Mutational analysis of a minibinder against a putative nickel-responsive regulator

The starting design, a 92-residue minibinder, laid its first helix and third strand across a β-sheet of the target, a putative bacterial nickel-responsive regulator. All structures and effects described here came from a prediction model, and real binding may differ.

Target sequence: MSDLVRLSLSIERPLYEQLERLAAHGEFANRSEFVRGMIRDRLVHEAWQGDGEALATITLVYDHHQSQLTERLVELQHSHHSAVLAATHVHLDEHLCAEMIMVRGAPGEIRHLADHMRQQKGVHHLALSMTHSRPLDPASARSGRRSRAVRHRKHRH

Starting binder sequence: GDDDDDDELSEEELEEDAELIMELMRIQARNLAEIFMKYMPDDDDDDDGEPKPIEVKISVSFEDLTVSMKISFKRGKKSLSLKMKVDVKKLQ

Structure prediction before any mutation:
Amino acid sequence: MSDLVRLSLSIERPLYEQLERLAAHGEFANRSEFVRGMIRDRLVHEAWQGDGEALATITLVYDHHQSQLTERLVELQHSHHSAVLAATHVHLDEHLCAEMIMVRGAPGEIRHLADHMRQQKGVHHLALSMTHSRPLDPASARSGRRSRAVRHRKHRH
Amino acid sequence: GDDDDDDELSEEELEEDAELIMELMRIQARNLAEIFMKYMPDDDDDDDGEPKPIEVKISVSFEDLTVSMKISFKRGKKSLSLKMKVDVKKLQ
Repeated sequence: MSDLVRLSLSIERPLYEQLERLAAHGEFANRSEFVRGMIRDRLVHEAWQGDGEALATITLVYDHHQSQLTERLVELQHSHHSAVLAATHVHLDEHLCAEMIMVRGAPGEIRHLADHMRQQKGVHHLALSMTHSRPLDPASARSGRRSRAVRHRKHRH
Repeated sequence: GDDDDDDELSEEELEEDAELIMELMRIQARNLAEIFMKYMPDDDDDDDGEPKPIEVKISVSFEDLTVSMKISFKRGKKSLSLKMKVDVKKLQ
């Protein structure tokens, strides 16, 4: 309870205004709780840099007039070692599309994918949110039973 | 093909995976609300320079190892609807 530390931070005014907007808009009661949530989220993502897998959602807004952009975004999804579980998109207006992608993979690979997508010309916004996937026990991780299931026998003869 | 193959994930693990997917879908809803507010301004007379409230409807269901989400947003004359489905077994 009483183990709180007070911080003084210097940040650019535009960034501060976004922090205020996000804290007031979101589920958090105040700025401190919002910031603590961001730190915890970052610590969770740092903890998953090892063998574990994470589930994540990538939500982005892009200019669909950039025809090569759509193709590059698809190529990025295919070139990373992350499994795309679902993707959907909608047109926001005549210029912009929003796309939601749910992925599973190593946190570093997911972060890498999101960073590369964010760097593409025409991407105006990208939010990445991760949570954890359960760790596999050591016996299953040795490709025994899990390996059989991982092959995803979706079709049986 | 038999239950032995499917036992690589316990029922407890499948439930945990479904909960993680549903948690992410709630986060997606929040992200989409922000996008909707920022990128789909309302053009009617209620758009007096301040953000209009967003009406959000979220339907999430878990059936046959699939988590499905339908989201709709409405803000004045603007609306957006989306669906997403995730097969929990793809988490293996």

Along the binder's helix, L24, L32, I35 and Y39 covered a largely nonpolar surface running from target L55 past M100 to V61 and L92. The binder's strand followed target L85 to V90, with a backbone hydrogen bond from binder K83 to target T88. Each candidate was made from, and compared with, the baseline, meaning the best design up to that point. All mutations were in the binder.

1. D17Y replaced a helix aspartate that formed a salt bridge with target R134, and L32M replaced a leucine resting on target T59 and M100. Predicted binding was stronger, and this candidate became the baseline. The binder settled differently, with Y17 against target L136 and M32 reaching target A98 as well as its former partners. The flexible methionine may have fitted the sheet more fully, although neither mutation was tested alone.

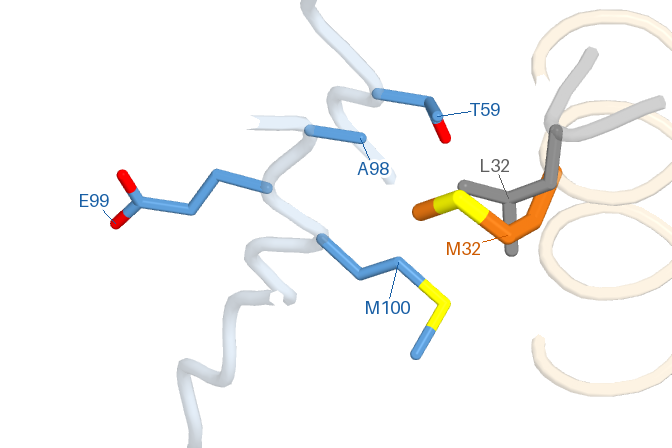
L32M beside target T59, A98, E99 and M100, with the old side chain gray, the new one orange and target residues blue. These views use one predicted model apiece and draw its polar contacts as dashes; the text goes by what most predictions agree on, which may be fewer bonds.

2. Y39G removed a helix ring lying against target V61 and L96, while L82K altered a strand leucine touching target V90 and M100. The candidate underperformed heavily in silico. G39 only grazed target L96, and K82 left M100, lying along T88 and V90 and hydrogen bonding to the H89 backbone. Lost nonpolar coverage and a charge beside hydrophobic residues were both plausible causes.

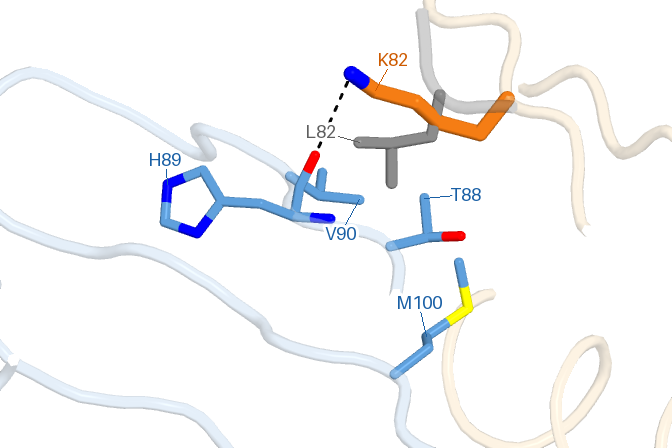
L82K with target T88, H89, V90 and M100.

3. Q28D shortened a helix glutamine that contacted target T57, M100 and the I101 backbone; Y39Q again replaced the tyrosine over target V61 and L96. Predicted binding was essentially unchanged. D28 hydrogen bonded to target T57 and T59, and Q39 moved against target L92. The ring was thus dispensable in this combination, perhaps because the new contacts compensated.

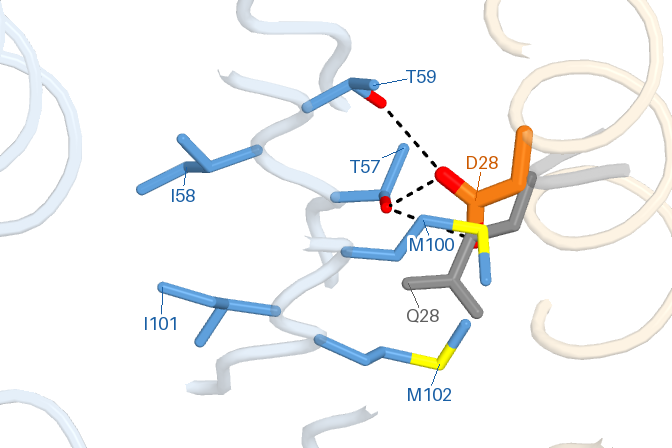
Q28D with target T57, I58, T59 and M100 to M102.

4. N31T changed the helix residue over target T59, and V86I enlarged a strand valine next to target L85. In silico, the candidate matched the baseline. T31 stayed on target T59, whereas I86 turned to A86 and M102, apparently exchanging one nonpolar contact for comparable ones.

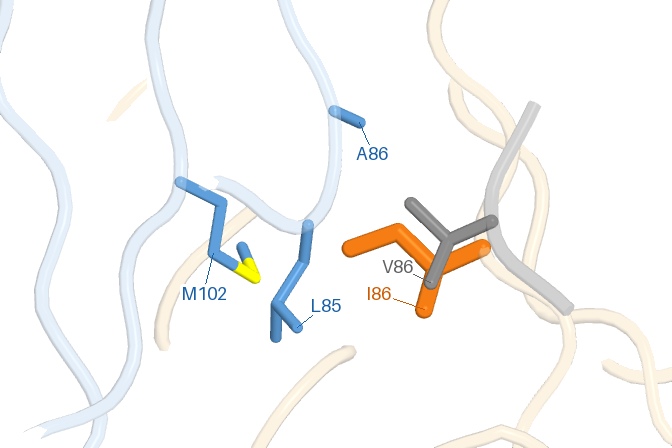
V86I with target L85, A86 and M102.

5. G1S altered the N-terminus, which had no lasting contact with the target, and K83E reversed the charge of a strand residue only brushing target T88. Little changed in predicted binding. S1 remained free and E83 stayed marginal, suggesting that neither side chain mattered much to the interface.

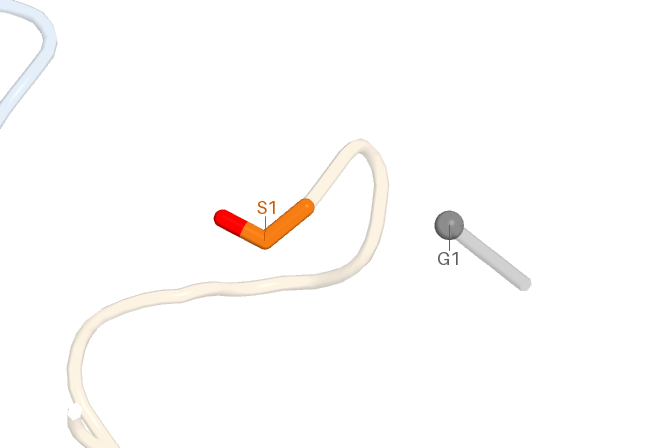
G1S, with the old binder overlaid on the new pose and no target residue near enough to draw.

6. M69L replaced a second-strand methionine touching target M100, and K90R replaced a loop lysine that skimmed target R104. The candidate performed on a par with the baseline in silico. L69 preserved the nonpolar contact. R90 lay against target L85 and hydrogen bonded to the backbones of V84, L85 and R104, but these peripheral additions brought no evident benefit.

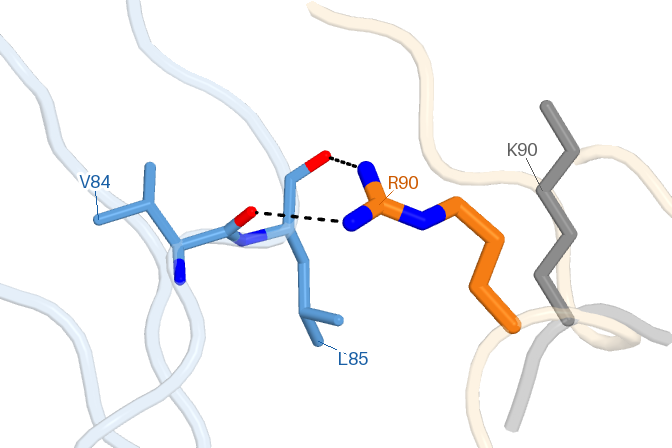
K90R with target V84 and L85.

7. K83R and M84R changed adjacent strand residues, the first scarcely meeting target T88 and the second covering target A86, A87, T88 and M100. Predicted binding was much weaker. R84 hydrogen bonded to target T88 and the M100 backbone, but the binder moved, and its V86 and L91 lost contact with target L85 and R104, respectively. Since position 83 had tolerated glutamate and remained marginal, the bulky, charged R84 was the likelier cause.

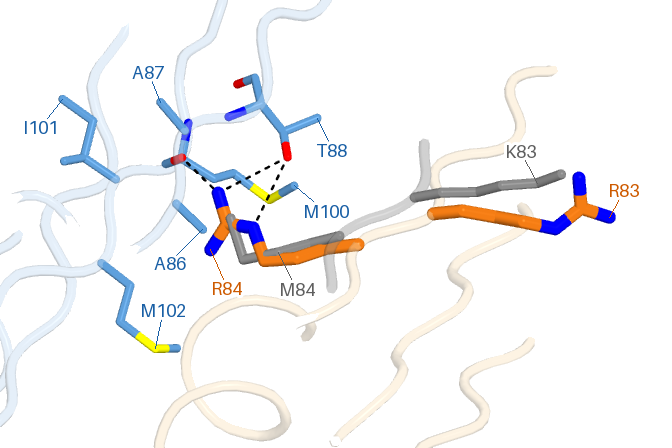
M84R and K83R with target A86 to T88 and M100 to M102.

8. D5G fell in the N-terminal loop, clear of the target, and L82I reshaped the leucine on target V90 and M100. No appreciable difference emerged in silico. G5 stayed unengaged, while I82 kept both contacts and added target T88. Together with the lysine candidate, this suggested that position 82 suited a nonpolar side chain of either shape.

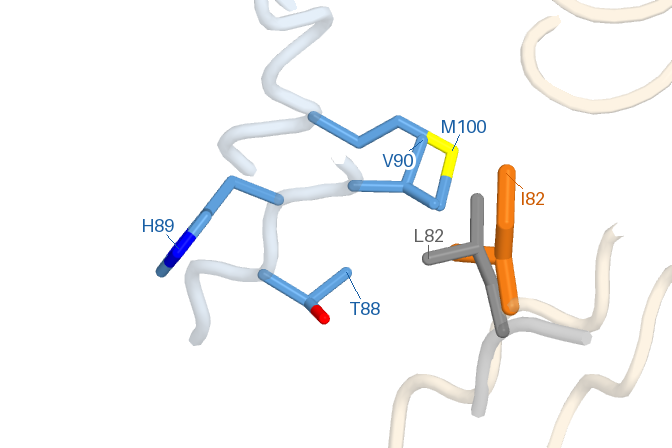
L82I with target T88, H89, V90 and M100.

9. D5N altered the same free loop position, and M69D put an acid in place of the methionine touching target M100. Predicted binding weakened sharply. Neither new residue engaged the target, and the binder was repositioned, its L82 losing target V90 and M100. Given the earlier tolerance of G5 and L69, a carboxylate at this nonpolar site probably disrupted the packing.

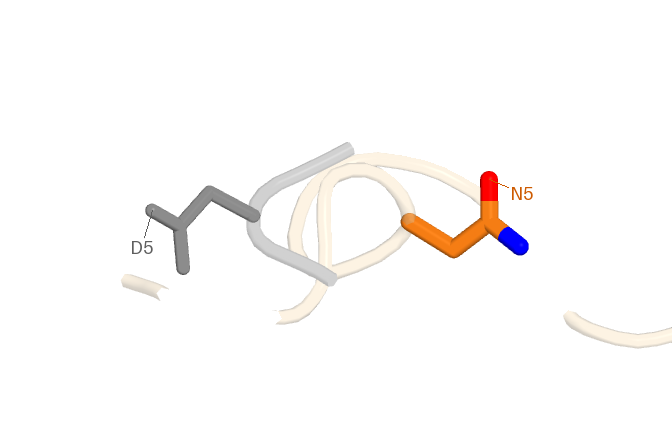
D5N, with the old binder superimposed on the new pose and no target residue within drawing range.

10. E8L changed a loop residue with no regular target partner, and F36K replaced a helix phenylalanine against target L92. The candidate was level with the baseline in silico. L8 remained unengaged, and K36 hydrogen bonded to the backbone of target H91. At this edge of the interface, a polar contact could apparently substitute for a nonpolar one.

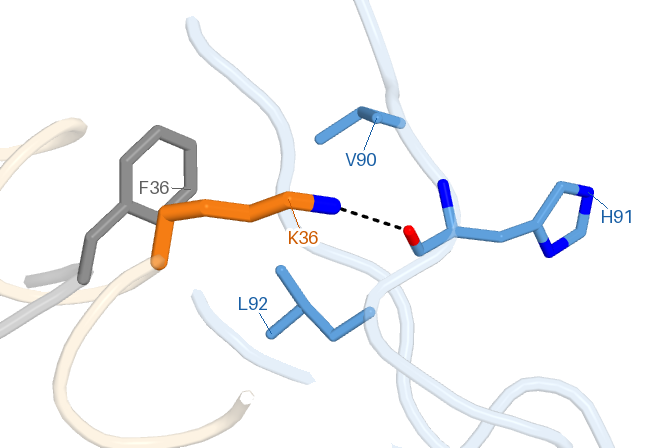
F36K with target V90, H91 and L92.

11. I35Y enlarged a helix isoleucine nestled among target V61, L92 and H125, and Y39H replaced its neighbour over target V61 and L96. The candidate underperformed by a wide margin in silico. The binder shifted, Y35 kept target V61 and H125 but lost L92, and H39 disengaged. Because glutamine had been tolerated at position 39, crowding by Y35 was a reasonable explanation, though a cost from H39 could not be excluded.

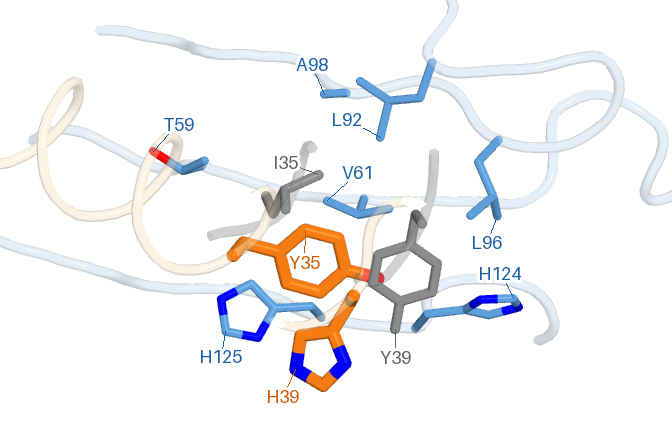
I35Y and Y39H with target T59, V61, L92, L96, A98, H124 and H125.

12. D5N, in the free loop, was this time paired with L80I, at a strand leucine contacting target V90. Predicted binding held steady. N5 made no persistent contact, and I80 still met target V90, as might be expected of a similar nonpolar residue. The tolerance of N5 further implicated M69D in candidate 9.

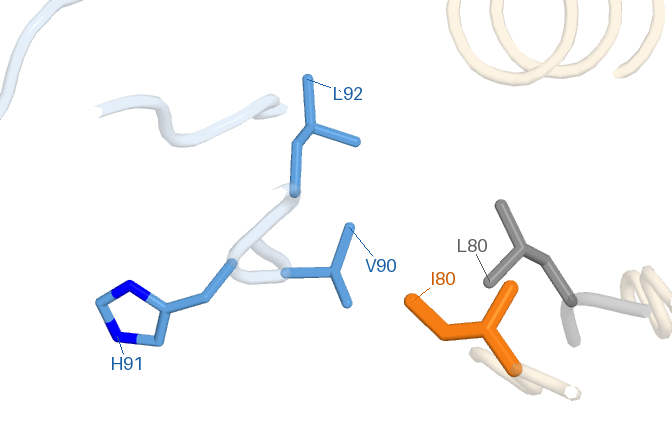
L80I with target V90, H91 and L92.

13. G1Q changed the unengaged N-terminus, and L20V shortened a helix leucine loosely adjoining target L55 and R134. In silico performance hardly moved. Q1 stayed free and V20 only brushed target L55, T131 and H132, so there was probably little packing to lose.

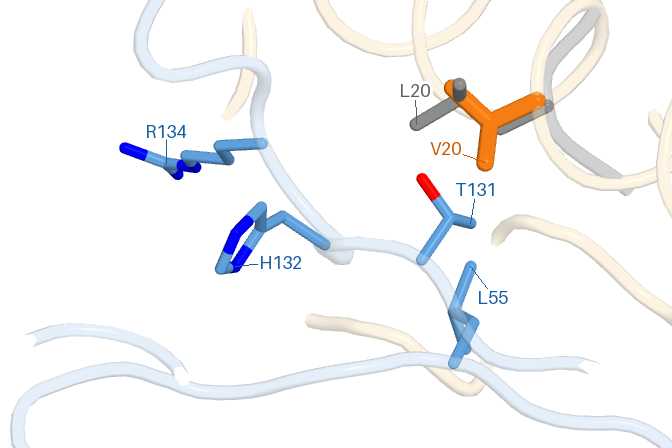
L20V with target L55, T131, H132 and R134.

14. N31D introduced an acid in the helix over target T59, and M84S shortened the strand methionine spanning target A86 to T88 and M100. The candidate outperformed the baseline in silico and replaced it. D31 hydrogen bonded to target T59, and S84 to target T88. As the binder resettled, its Q28 bonded to target T57 and its L20 met target L55 and T131. Short polar side chains plausibly suited these threonines, with serine supplying a hydrogen bond without arginine's bulk or charge, but the two mutations' contributions were not separated.

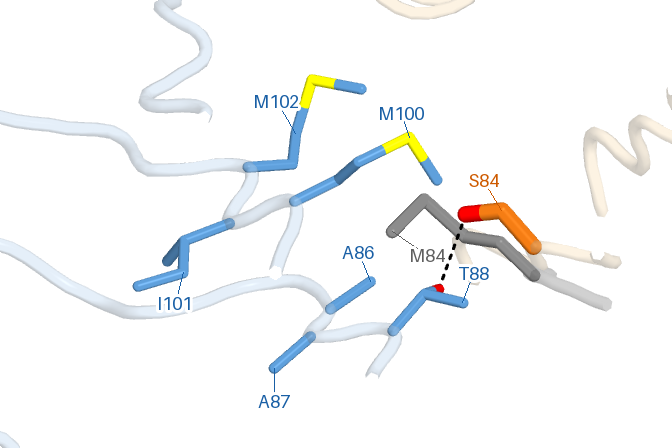
M84S with target A86 to T88 and M100 to M102.

15. F62L, in the first strand, and D87N, in the third, changed residues without lasting target contacts. Predicted binding was weaker, and the baseline was retained. Neither new side chain engaged the target, although binder E16 gained a salt bridge to target R134. The contacts did not explain the decline.

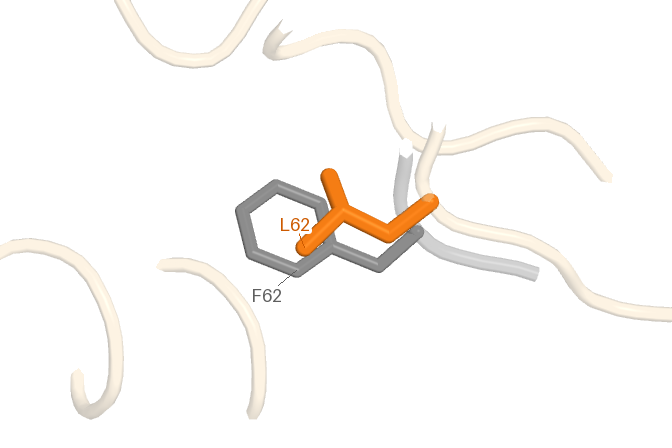
F62L, with the old binder overlaid on the new pose and no target residue close enough to show.

Candidate 14, carrying D17Y, N31D, L32M and M84S, was the best design overall. It outperformed the starting design in silico, and its interface was predicted with confidence. In this model, binder Y17 lay against target L55 and hydrogen bonded to R134.

Final binder sequence: GDDDDDDELSEEELEEYAELIMELMRIQARDMAEIFMKYMPDDDDDDDGEPKPIEVKISVSFEDLTVSMKISFKRGKKSLSLKSKVDVKKLQ

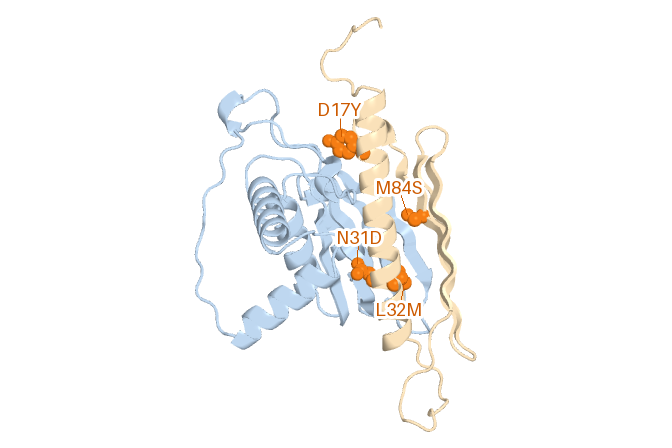
The final complex, with the target pale blue, the binder pale orange and side chains differing from the start as orange spheres.

Overall, the predictions favored nonpolar coverage of the sheet, combined with hydrogen bonds to its threonines. Binder L20 and L24 covered the region around target L55, M32 and a leucine or isoleucine at 82 covered target M100, and I35 and Y39 covered target V61 and L92. Binder Q28, D31 and S84 paired with target T57, T59 and T88, respectively. The tested N-terminal positions, position 83 and the interface rim were permissive. The predictions argued against charge at binder positions 69 and 82, arginine at 84, tyrosine at 35, glycine or histidine at 39, and the F62L and D87N pair, although each of these substitutions was seen only alongside a second mutation.